The target is a methyltransferase family protein from Methylacidiphilum kamchatkense.

Target sequence: MLRQKKGYRKKPPFCFLHYDGVHIPLPDQSIDLIFSVAALQHIPKPFVYNLFFEIKRLLKPSGFAIFQIFSFQSFVLQEMNQEKWFEEIKRQITGKKTHWHYFYAKEELEIVLRYGTGFSAVDIRDGGGSYWTCAHCH

Starting minibinder: MSKKEEFQKFFDDFLPKHGKIKNVLVAMLDEDGQLQFMLIVNVSKASLEIEFDDDDDPDRNILFKKKK

Predicted structure:
């Protein structure tokens, strides 16, 4: 409203939250958009599944989530050959924790989101080794 | 097409054109590789811009720069 006048710029307020790996300390149905890129493929799958429940809890009825996650089919079959895939596995089990990668099949992701978590609309698009997913509560 | 342009394309295709996005929660990794969140409130005229420090390094922990 007020910024309609001039060329000054306003940044929205933000804060960082402490996440214990299980519960996001925010009220139910308080968030319009949840967004994630370059994060979830480093998190073990059970914690990501729990996060989907937390996401659905946090979203307003008209809210939605947009997130990127590694595609097993696209990343492994299109980005690597079989030998490079085996080398990648060895690298992960001997590397630092922050280099761990978890990959998802499209059907797995769709089942977990639609039937496991209960999002009413799920759009999963494959792009360059990742799935880009939009999930609606409504 | 660069990786930044690709991500922007998917984001734009998904982002609804409704003007009711006020509270945004962004997932990110901290320096220890733990999942953390940034809450952005009162977003009404913001555009979301995603910036990677290294678009070609899928193994890096990437902190997003958010303008709004």
């Amino acid at each position: 409203m007020l910024r309609q006048k001039k060329g000054y710029r306003k940044k929205p307020p933000f804060c960082f939250l402490h996440y214990d790996g299980v519960h996001i300390p925010l009220p139910d149905q308080s968030i319009d958009l949840i967004f994630s890129v370059a994060a979830l493929q480093h998190i073990p799958k059970p914690f990501v599944y729990n996060l989907f429940f937390e996401i659905k809890r946090l979203l307003k009825p008209s809210g939605f989530a947009i997130f990127q996650i590694f595609s097993f089919q696209s990343f492994v079959l299109q980005e690597m050959n079989q030998e490079k895939w085996f080398e990648e596995i060895k690298r992960q089990i001997t590397g630092k924790k922050t280099h761990w990668h978890y990959f998802y099949a499209k059907e797995e992701l769709e089942i977990v989101l639609r039937y496991g978590t209960g999002f009413s609309a799920v759009d999963i698009r494959d792009g360059g080794g990742s799935y880009w997913t939009c999930a609606h509560c409504h | 097409m660069s990786k930044k342009e690709e991500f922007q394309k998917f984001f734009d295709d998904f982002l609804p054109k409704h003007g009711k996005i006020k509270n945004v929660l962004v997932a990110m990794l901290d320096e220890d590789g733990q999942l953390q969140f940034m809450l952005i409130v009162n977003v009404s005229k913001a555009s979301l811009e995603i910036e990677f420090d290294d678009d070609d390094d899928p193994d890096r922990n990437i902190l997003f720069k958010k303008k709004k």

Each effect described here rests on scoring a predicted interface, so structures and outcomes alike are computed rather than measured.

The first design makes the binder changes Leu25Trp + Val43Leu + Ile62Val, and predicted affinity is much lower. In the first strand, Leu25 had nestled against the target's Ile24, Leu26 and Ile34, while the other two positions contributed little contact. Tryptophan may be too bulky here, but the model cannot place this binder reliably. The starting design remains the template.

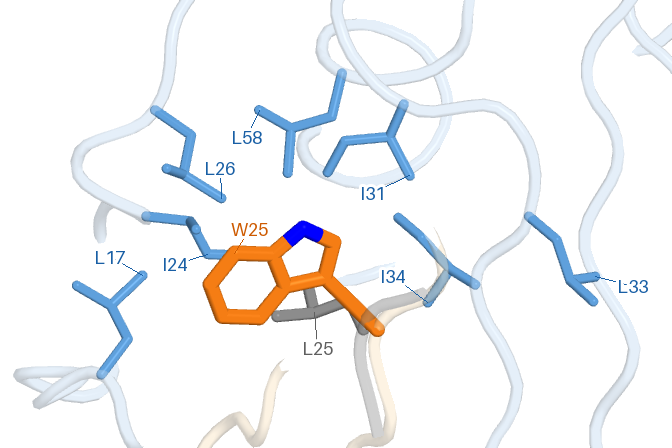
Leu25Trp beside target Ile24, Leu26 and Ile34, with the old side chain gray, the new one orange and target residues blue. Dashes in these pictures mark polar contacts in a single prediction; the description keeps to bonds found in a majority of the models.

Phe10Ile + Pro16Val + Glu49Lys is superior by the score. On the binder's helix, Ile10 keeps contact with target Trp132 but loses Arg125, and Val16 leaves target Phe64. The pose shifts, and loop residue Lys49 forms a backbone hydrogen bond with target Arg3 as other binder residues engage the target's N-terminus. That added pairing may explain the gain. All three changes enter the template.

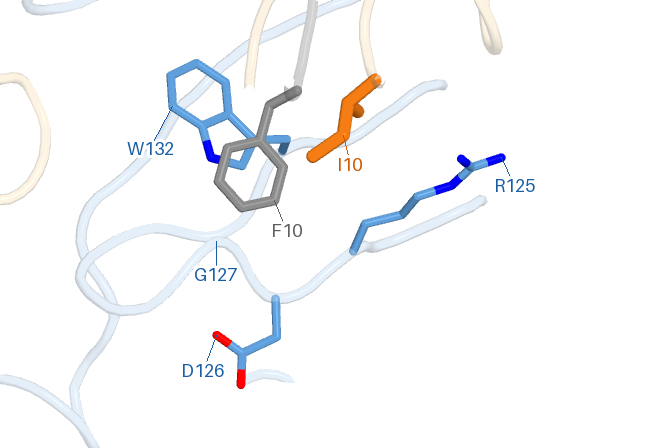
Phe10Ile near target Arg125 and Trp132.

With Phe14Leu + His18Trp + Val26Asn, predicted affinity is far lower. Binder Phe14 had covered a broad target patch including Ile66, Trp132 and Cys134, His18 had hydrogen-bonded to the backbone of target Ser62, and Val26 had touched target Leu2. No dependable pose emerges, so the damage cannot be traced to one change.

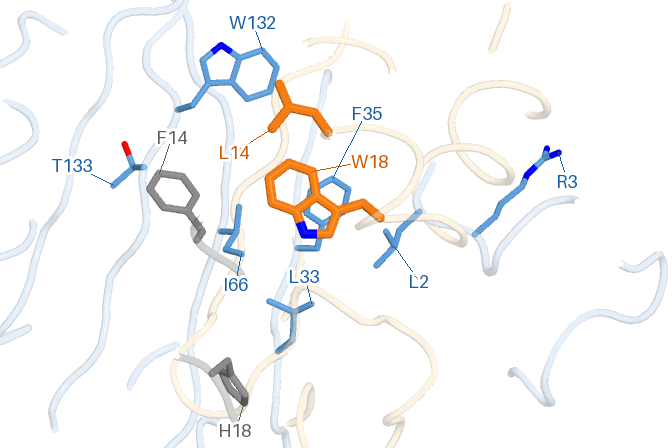
Phe14Leu and His18Trp, overlaid on the earlier pose, with target Leu33, Phe35, Ile66 and Trp132.

Phe7Asp + Leu29Arg + Leu63Glu leaves predicted affinity about unchanged. Asp7 still touches target Trp132, and Arg29 still lies against target Ala39 and His42; they add hydrogen bonds to Trp132 and His42, respectively. Glu63 gives up only glancing contacts. Some contacts with the target's N-terminus disappear, perhaps offsetting the new bonds, and the template stays.

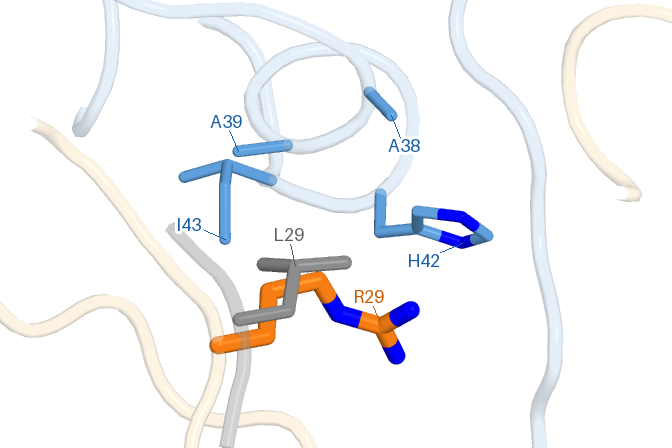
Leu29Arg beside target Ala39 and His42.

Phe14Tyr + Lys17Ser + Ile21Tyr is inferior by the score. Tyr14 retains the ring's contacts and hydrogen-bonds to target Asp123 and the Trp132 backbone. Ser17 loses a faint contact, and Tyr21 reaches target Phe64. The pose shifts, however, and the binder releases target Met1 and Leu2, which may outweigh those additions.

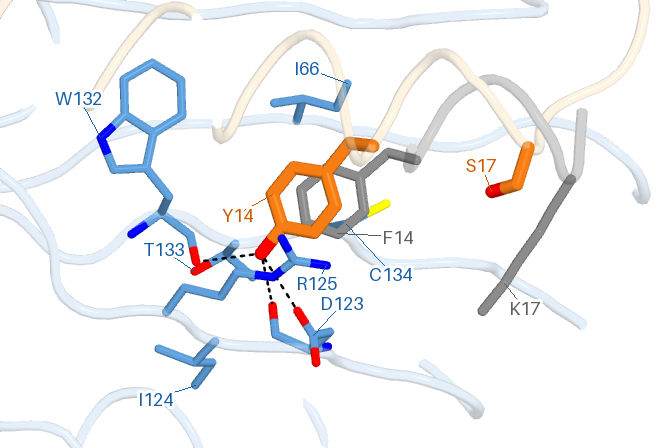
Phe14Tyr and Lys17Ser near target Asp123, Arg125 and Trp132.

Ser47Ala + Lys49Arg + Asn61Ile scores about level with the template. Binder positions 47 and 49 lose their backbone bonds to target Lys5 and Arg3, while Ile61 trades target His42 and Phe70 for Val37 in a shifted pose. Either the nonpolar contact compensates or the N-terminal pairing matters less than it first seemed. These changes are not kept.

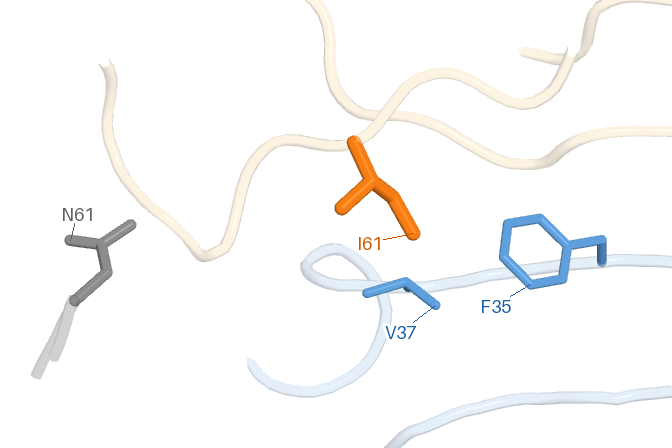
Asn61Ile near target Phe35 and Val37, with the old binder overlaid on the new pose.

Predicted affinity is lower for Phe14Val + Asn23Asp + Gln36Arg. The small Val14 covers less of the target, losing Arg125 and Trp132 among others. Asp23 keeps the strand's backbone bonds but loses the hydrogen bond to target Ser30 and puts a negative charge beside target Asp32. Reduced packing and repulsion are both plausible costs, despite Arg36 now touching target Phe16.

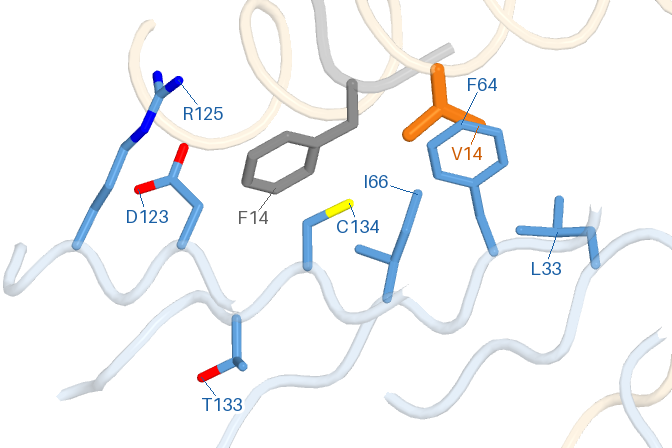
Phe14Val with target Phe64, Ile66 and Cys134.

Phe14Tyr + Ile21Tyr + Lys49Met also has lower predicted affinity. Tyr14 again bonds to target Asp123, and Tyr21 exchanges target Asp32 for Phe64. Met49 no longer pairs with target Arg3. The two tyrosines have now shared two inferior designs, which casts suspicion on them without separating their effects.

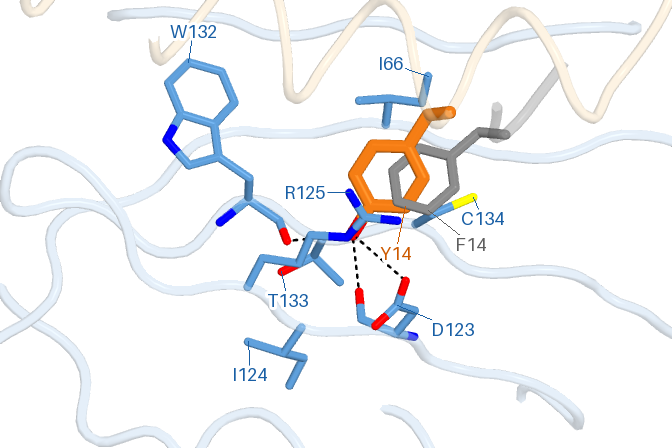
Phe14Tyr beside target Asp123, Arg125 and Trp132.

For Phe7Ser + Ala27Ile + Leu63Glu, predicted affinity is higher. In the first strand, Ala27's side chain had reached only target Ser36. Ile27 keeps the backbone pairing with target Phe35 and extends to Ile34, Leu51 and Ile55. Ser7 still touches target Trp132, and Glu63 makes no lasting contact. Filling a hydrophobic pocket with a branched, strand-friendly residue is the likeliest benefit, though it is not tested alone. The pose also shifts, bringing binder Phe11 and Phe14 onto target Leu33. This design becomes the template.

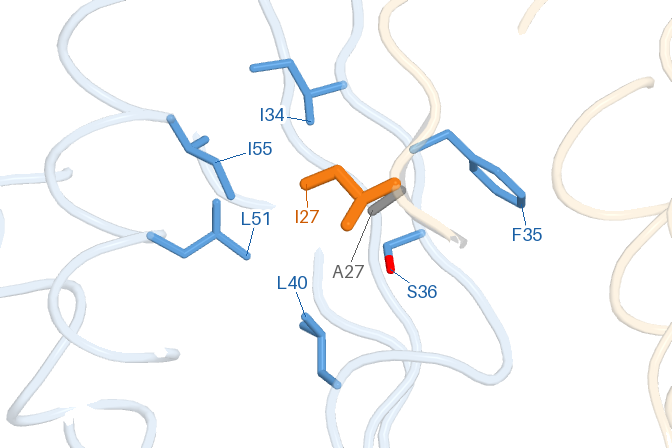
Ala27Ile among target Ile34, Ser36, Leu51 and Ile55.

Lys22Arg + Phe37Leu + Ile62Thr ranks as inferior to this new template. Arg22 preserves a backbone bond to target Asp32. In the second strand, Leu37 keeps target Leu17, Tyr19 and Ile24 but falls short of Leu51, and Thr62 loses target Phe75. Both smaller side chains give up nonpolar contact, a likely cost.

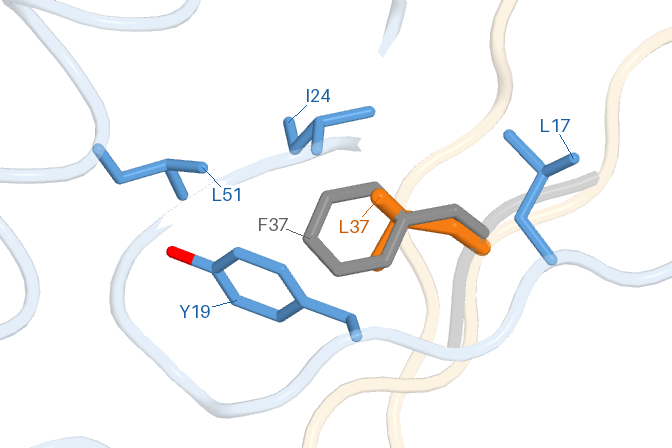
Phe37Leu with target Leu17, Tyr19, Ile24 and Leu51.

Leu39Phe + Asn61Lys + Phe64Glu gives lower predicted affinity. Phe39 adds target Leu17 and Ile31 to the leucine's contacts with Cys15 and Leu26, while Lys61 loses only weak contacts. Glu64 abandons target Glu79, Met80 and Lys84. Losing that ring, together with the helix's departure from target Leu33, may cost more than the strand gains.

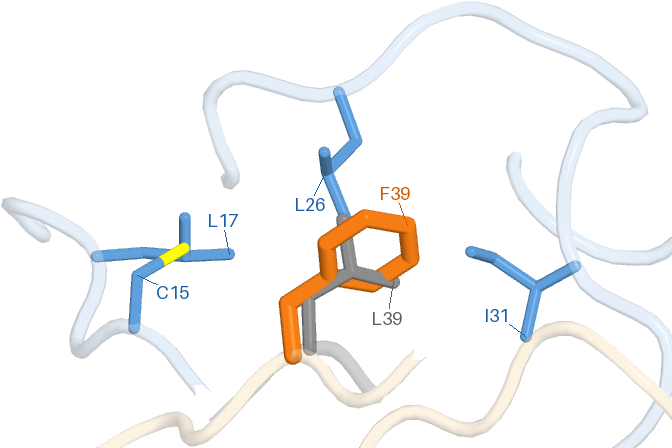
Leu39Phe among target Cys15, Leu17, Leu26 and Ile31.

By the score, Phe14Tyr + Lys22Arg + Phe37Leu is inferior. Tyr14 leaves target Leu33 and Phe64 for a patch where it hydrogen-bonds to Asp123 and Arg125. Arg22 behaves like the lysine, and Leu37 again misses target Leu51. The hydroxyl may draw the helix toward polar partners at the expense of hydrophobic packing.

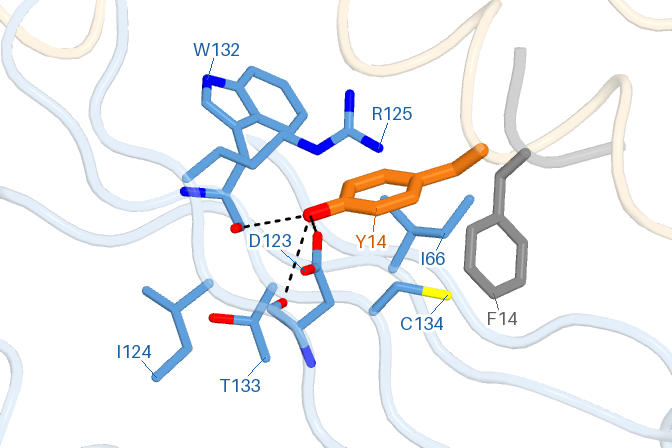
Phe14Tyr near target Asp123, Arg125 and Trp132, with the old binder overlaid on the new pose.

Predicted affinity is lower with His18Leu + Met28Tyr + Asn61Tyr. Leu18 adds target Leu33 to its contact with Phe64, Tyr28 settles against target Phe16, and Tyr61 finds no stable partner. These local contacts do not explain the decline, although the shifted pose takes binder Phe11 and Phe14 off target Leu33.

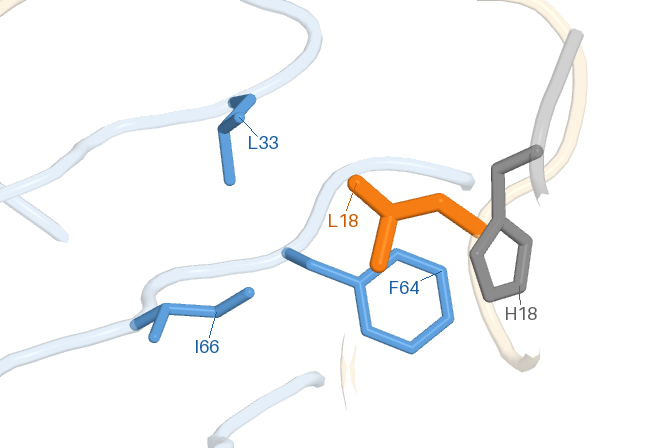
His18Leu beside target Leu33 and Phe64.

Ile27Phe + Leu39Met + Ile50Ala is far inferior by the score. Phe27 still occupies the pocket and reaches target Ile24, but its backbone loses a hydrogen bond to target Ser36. Met39 exchanges packing on target Cys15 and Leu26 for Ile31, and Ala50 loses target Phe35. The ring may overfill the pocket just as the other changes weaken packing elsewhere.

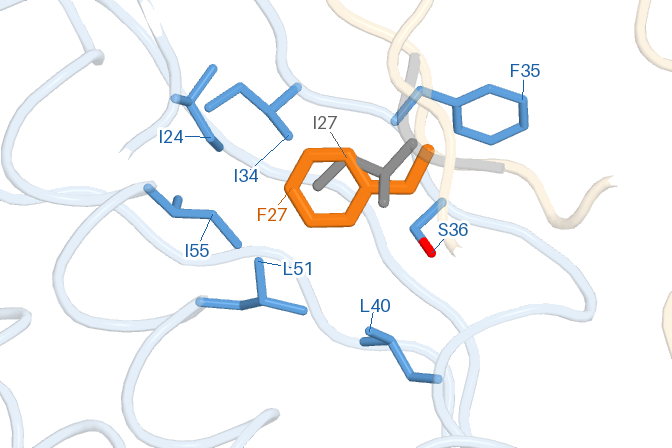
Ile27Phe among target Ile24, Ile34, Ser36, Leu51 and Ile55.

Phe14Tyr + Phe37Leu + Asp56Glu yields lower predicted affinity. Tyr14 moves to the polar patch again, and Leu37 loses target Leu51. In the binder's long loop, Asp56 had hydrogen-bonded to target Gln41 and His42, whereas Glu56 holds neither. The charge is the same, so side-chain length may matter there.

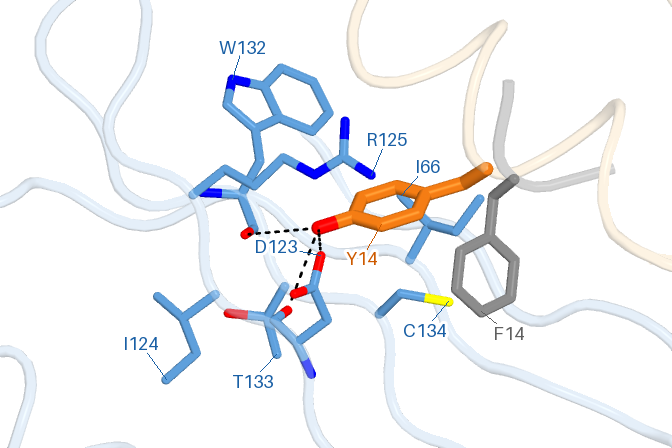
Phe14Tyr near target Asp123 and Arg125, with the old binder overlaid on the new pose.

The design Leu29Glu + Asn61Tyr + Phe64Val is inferior by the score. Glu29 trades packing on target His42 and Ile43 for hydrogen bonds to Gln41 and His42. Tyr61 now rests on target Phe75, His101 and Phe103, but Val64 loses the patch around target Met80. Since an earlier design tolerated a charge at binder position 29, the missing ring at 64 is a reasonable suspect.

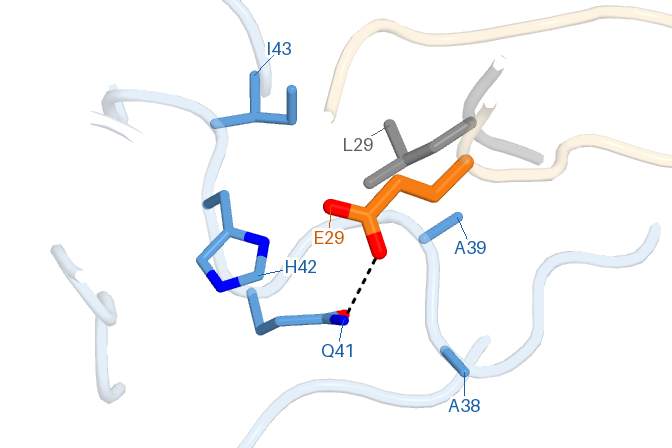
Leu29Glu beside target Ala39, Gln41, His42 and Ile43.

With Phe11Tyr + Asp56Asn + Asn61Gln, predicted affinity is lower. Tyr11 keeps target Phe35 but moves from Leu33 to Ile66, and Gln61 makes no persistent contact. Asn56 loses the bonds to target Gln41 and His42 despite matching aspartate in size, suggesting that charge matters as well as length.

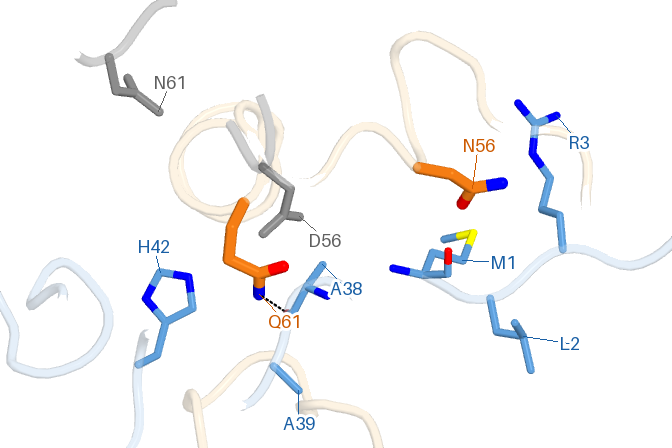
Asp56Asn and Asn61Gln with target Ala38, Ala39 and His42, the old binder overlaid on the new pose.

Phe37Leu + Asp56Glu + Phe64Val likewise has lower predicted affinity. Leu37 loses target Leu51, Glu56 loses target Gln41 and His42, and Val64 loses target Glu79, Met80 and Lys84. Each change removes contacts, so the cost may be shared.

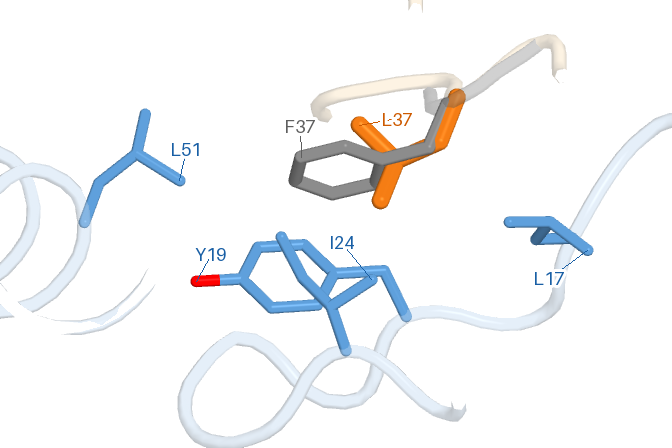
Phe37Leu near target Leu17, Tyr19, Ile24 and Leu51.

The best design overall is the standing template, Phe7Ser + Phe10Ile + Pro16Val + Ala27Ile + Glu49Lys + Leu63Glu. Its interface is modelled with confidence, and its predicted affinity is much higher than that of the starting design.

Final minibinder: MSKKEESQKIFDDFLVKHGKIKNVLVIMLDEDGQLQFMLIVNVSKASLKIEFDDDDDPDRNIEFKKKK

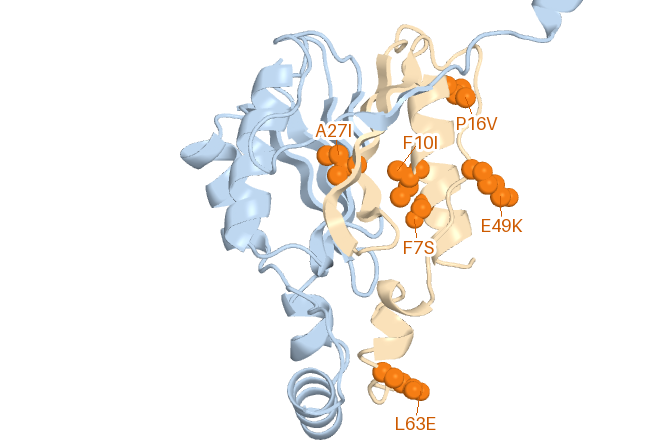
The final complex, with the target pale blue, the binder pale orange and side chains that differ from the start as orange spheres.

The predictions favor a binder whose two strands pair with the target's backbone, one along Leu33 and Phe35 and the other along Cys15 and Leu17, with well-fitted hydrophobic side chains. On the binder, that means leucine at 25 and 39, isoleucine at 27 for the pocket by target Leu51 and Ile55, and phenylalanine at 37, which also reaches Leu51. The helix does best with phenylalanines at 11 and 14 against the target's nonpolar face around Leu33, while position 7 tolerates small polar residues. In the long loop, the favored residues are Ile50 against target Phe35, Asp56 for target Gln41 and His42, and Phe64 against the Met80 patch.

Because changes were always tested in groups, the cautions are inferences. The predictions argue against large rings at binder positions 25 and 27, smaller side chains at 14, 37, 50 and 64, replacing Asp56, and an acid at 23 beside target Asp32. Extra hydrogen bonds are no guarantee of improvement: tyrosine at 14 adds them every time, yet every design carrying it is inferior by the score.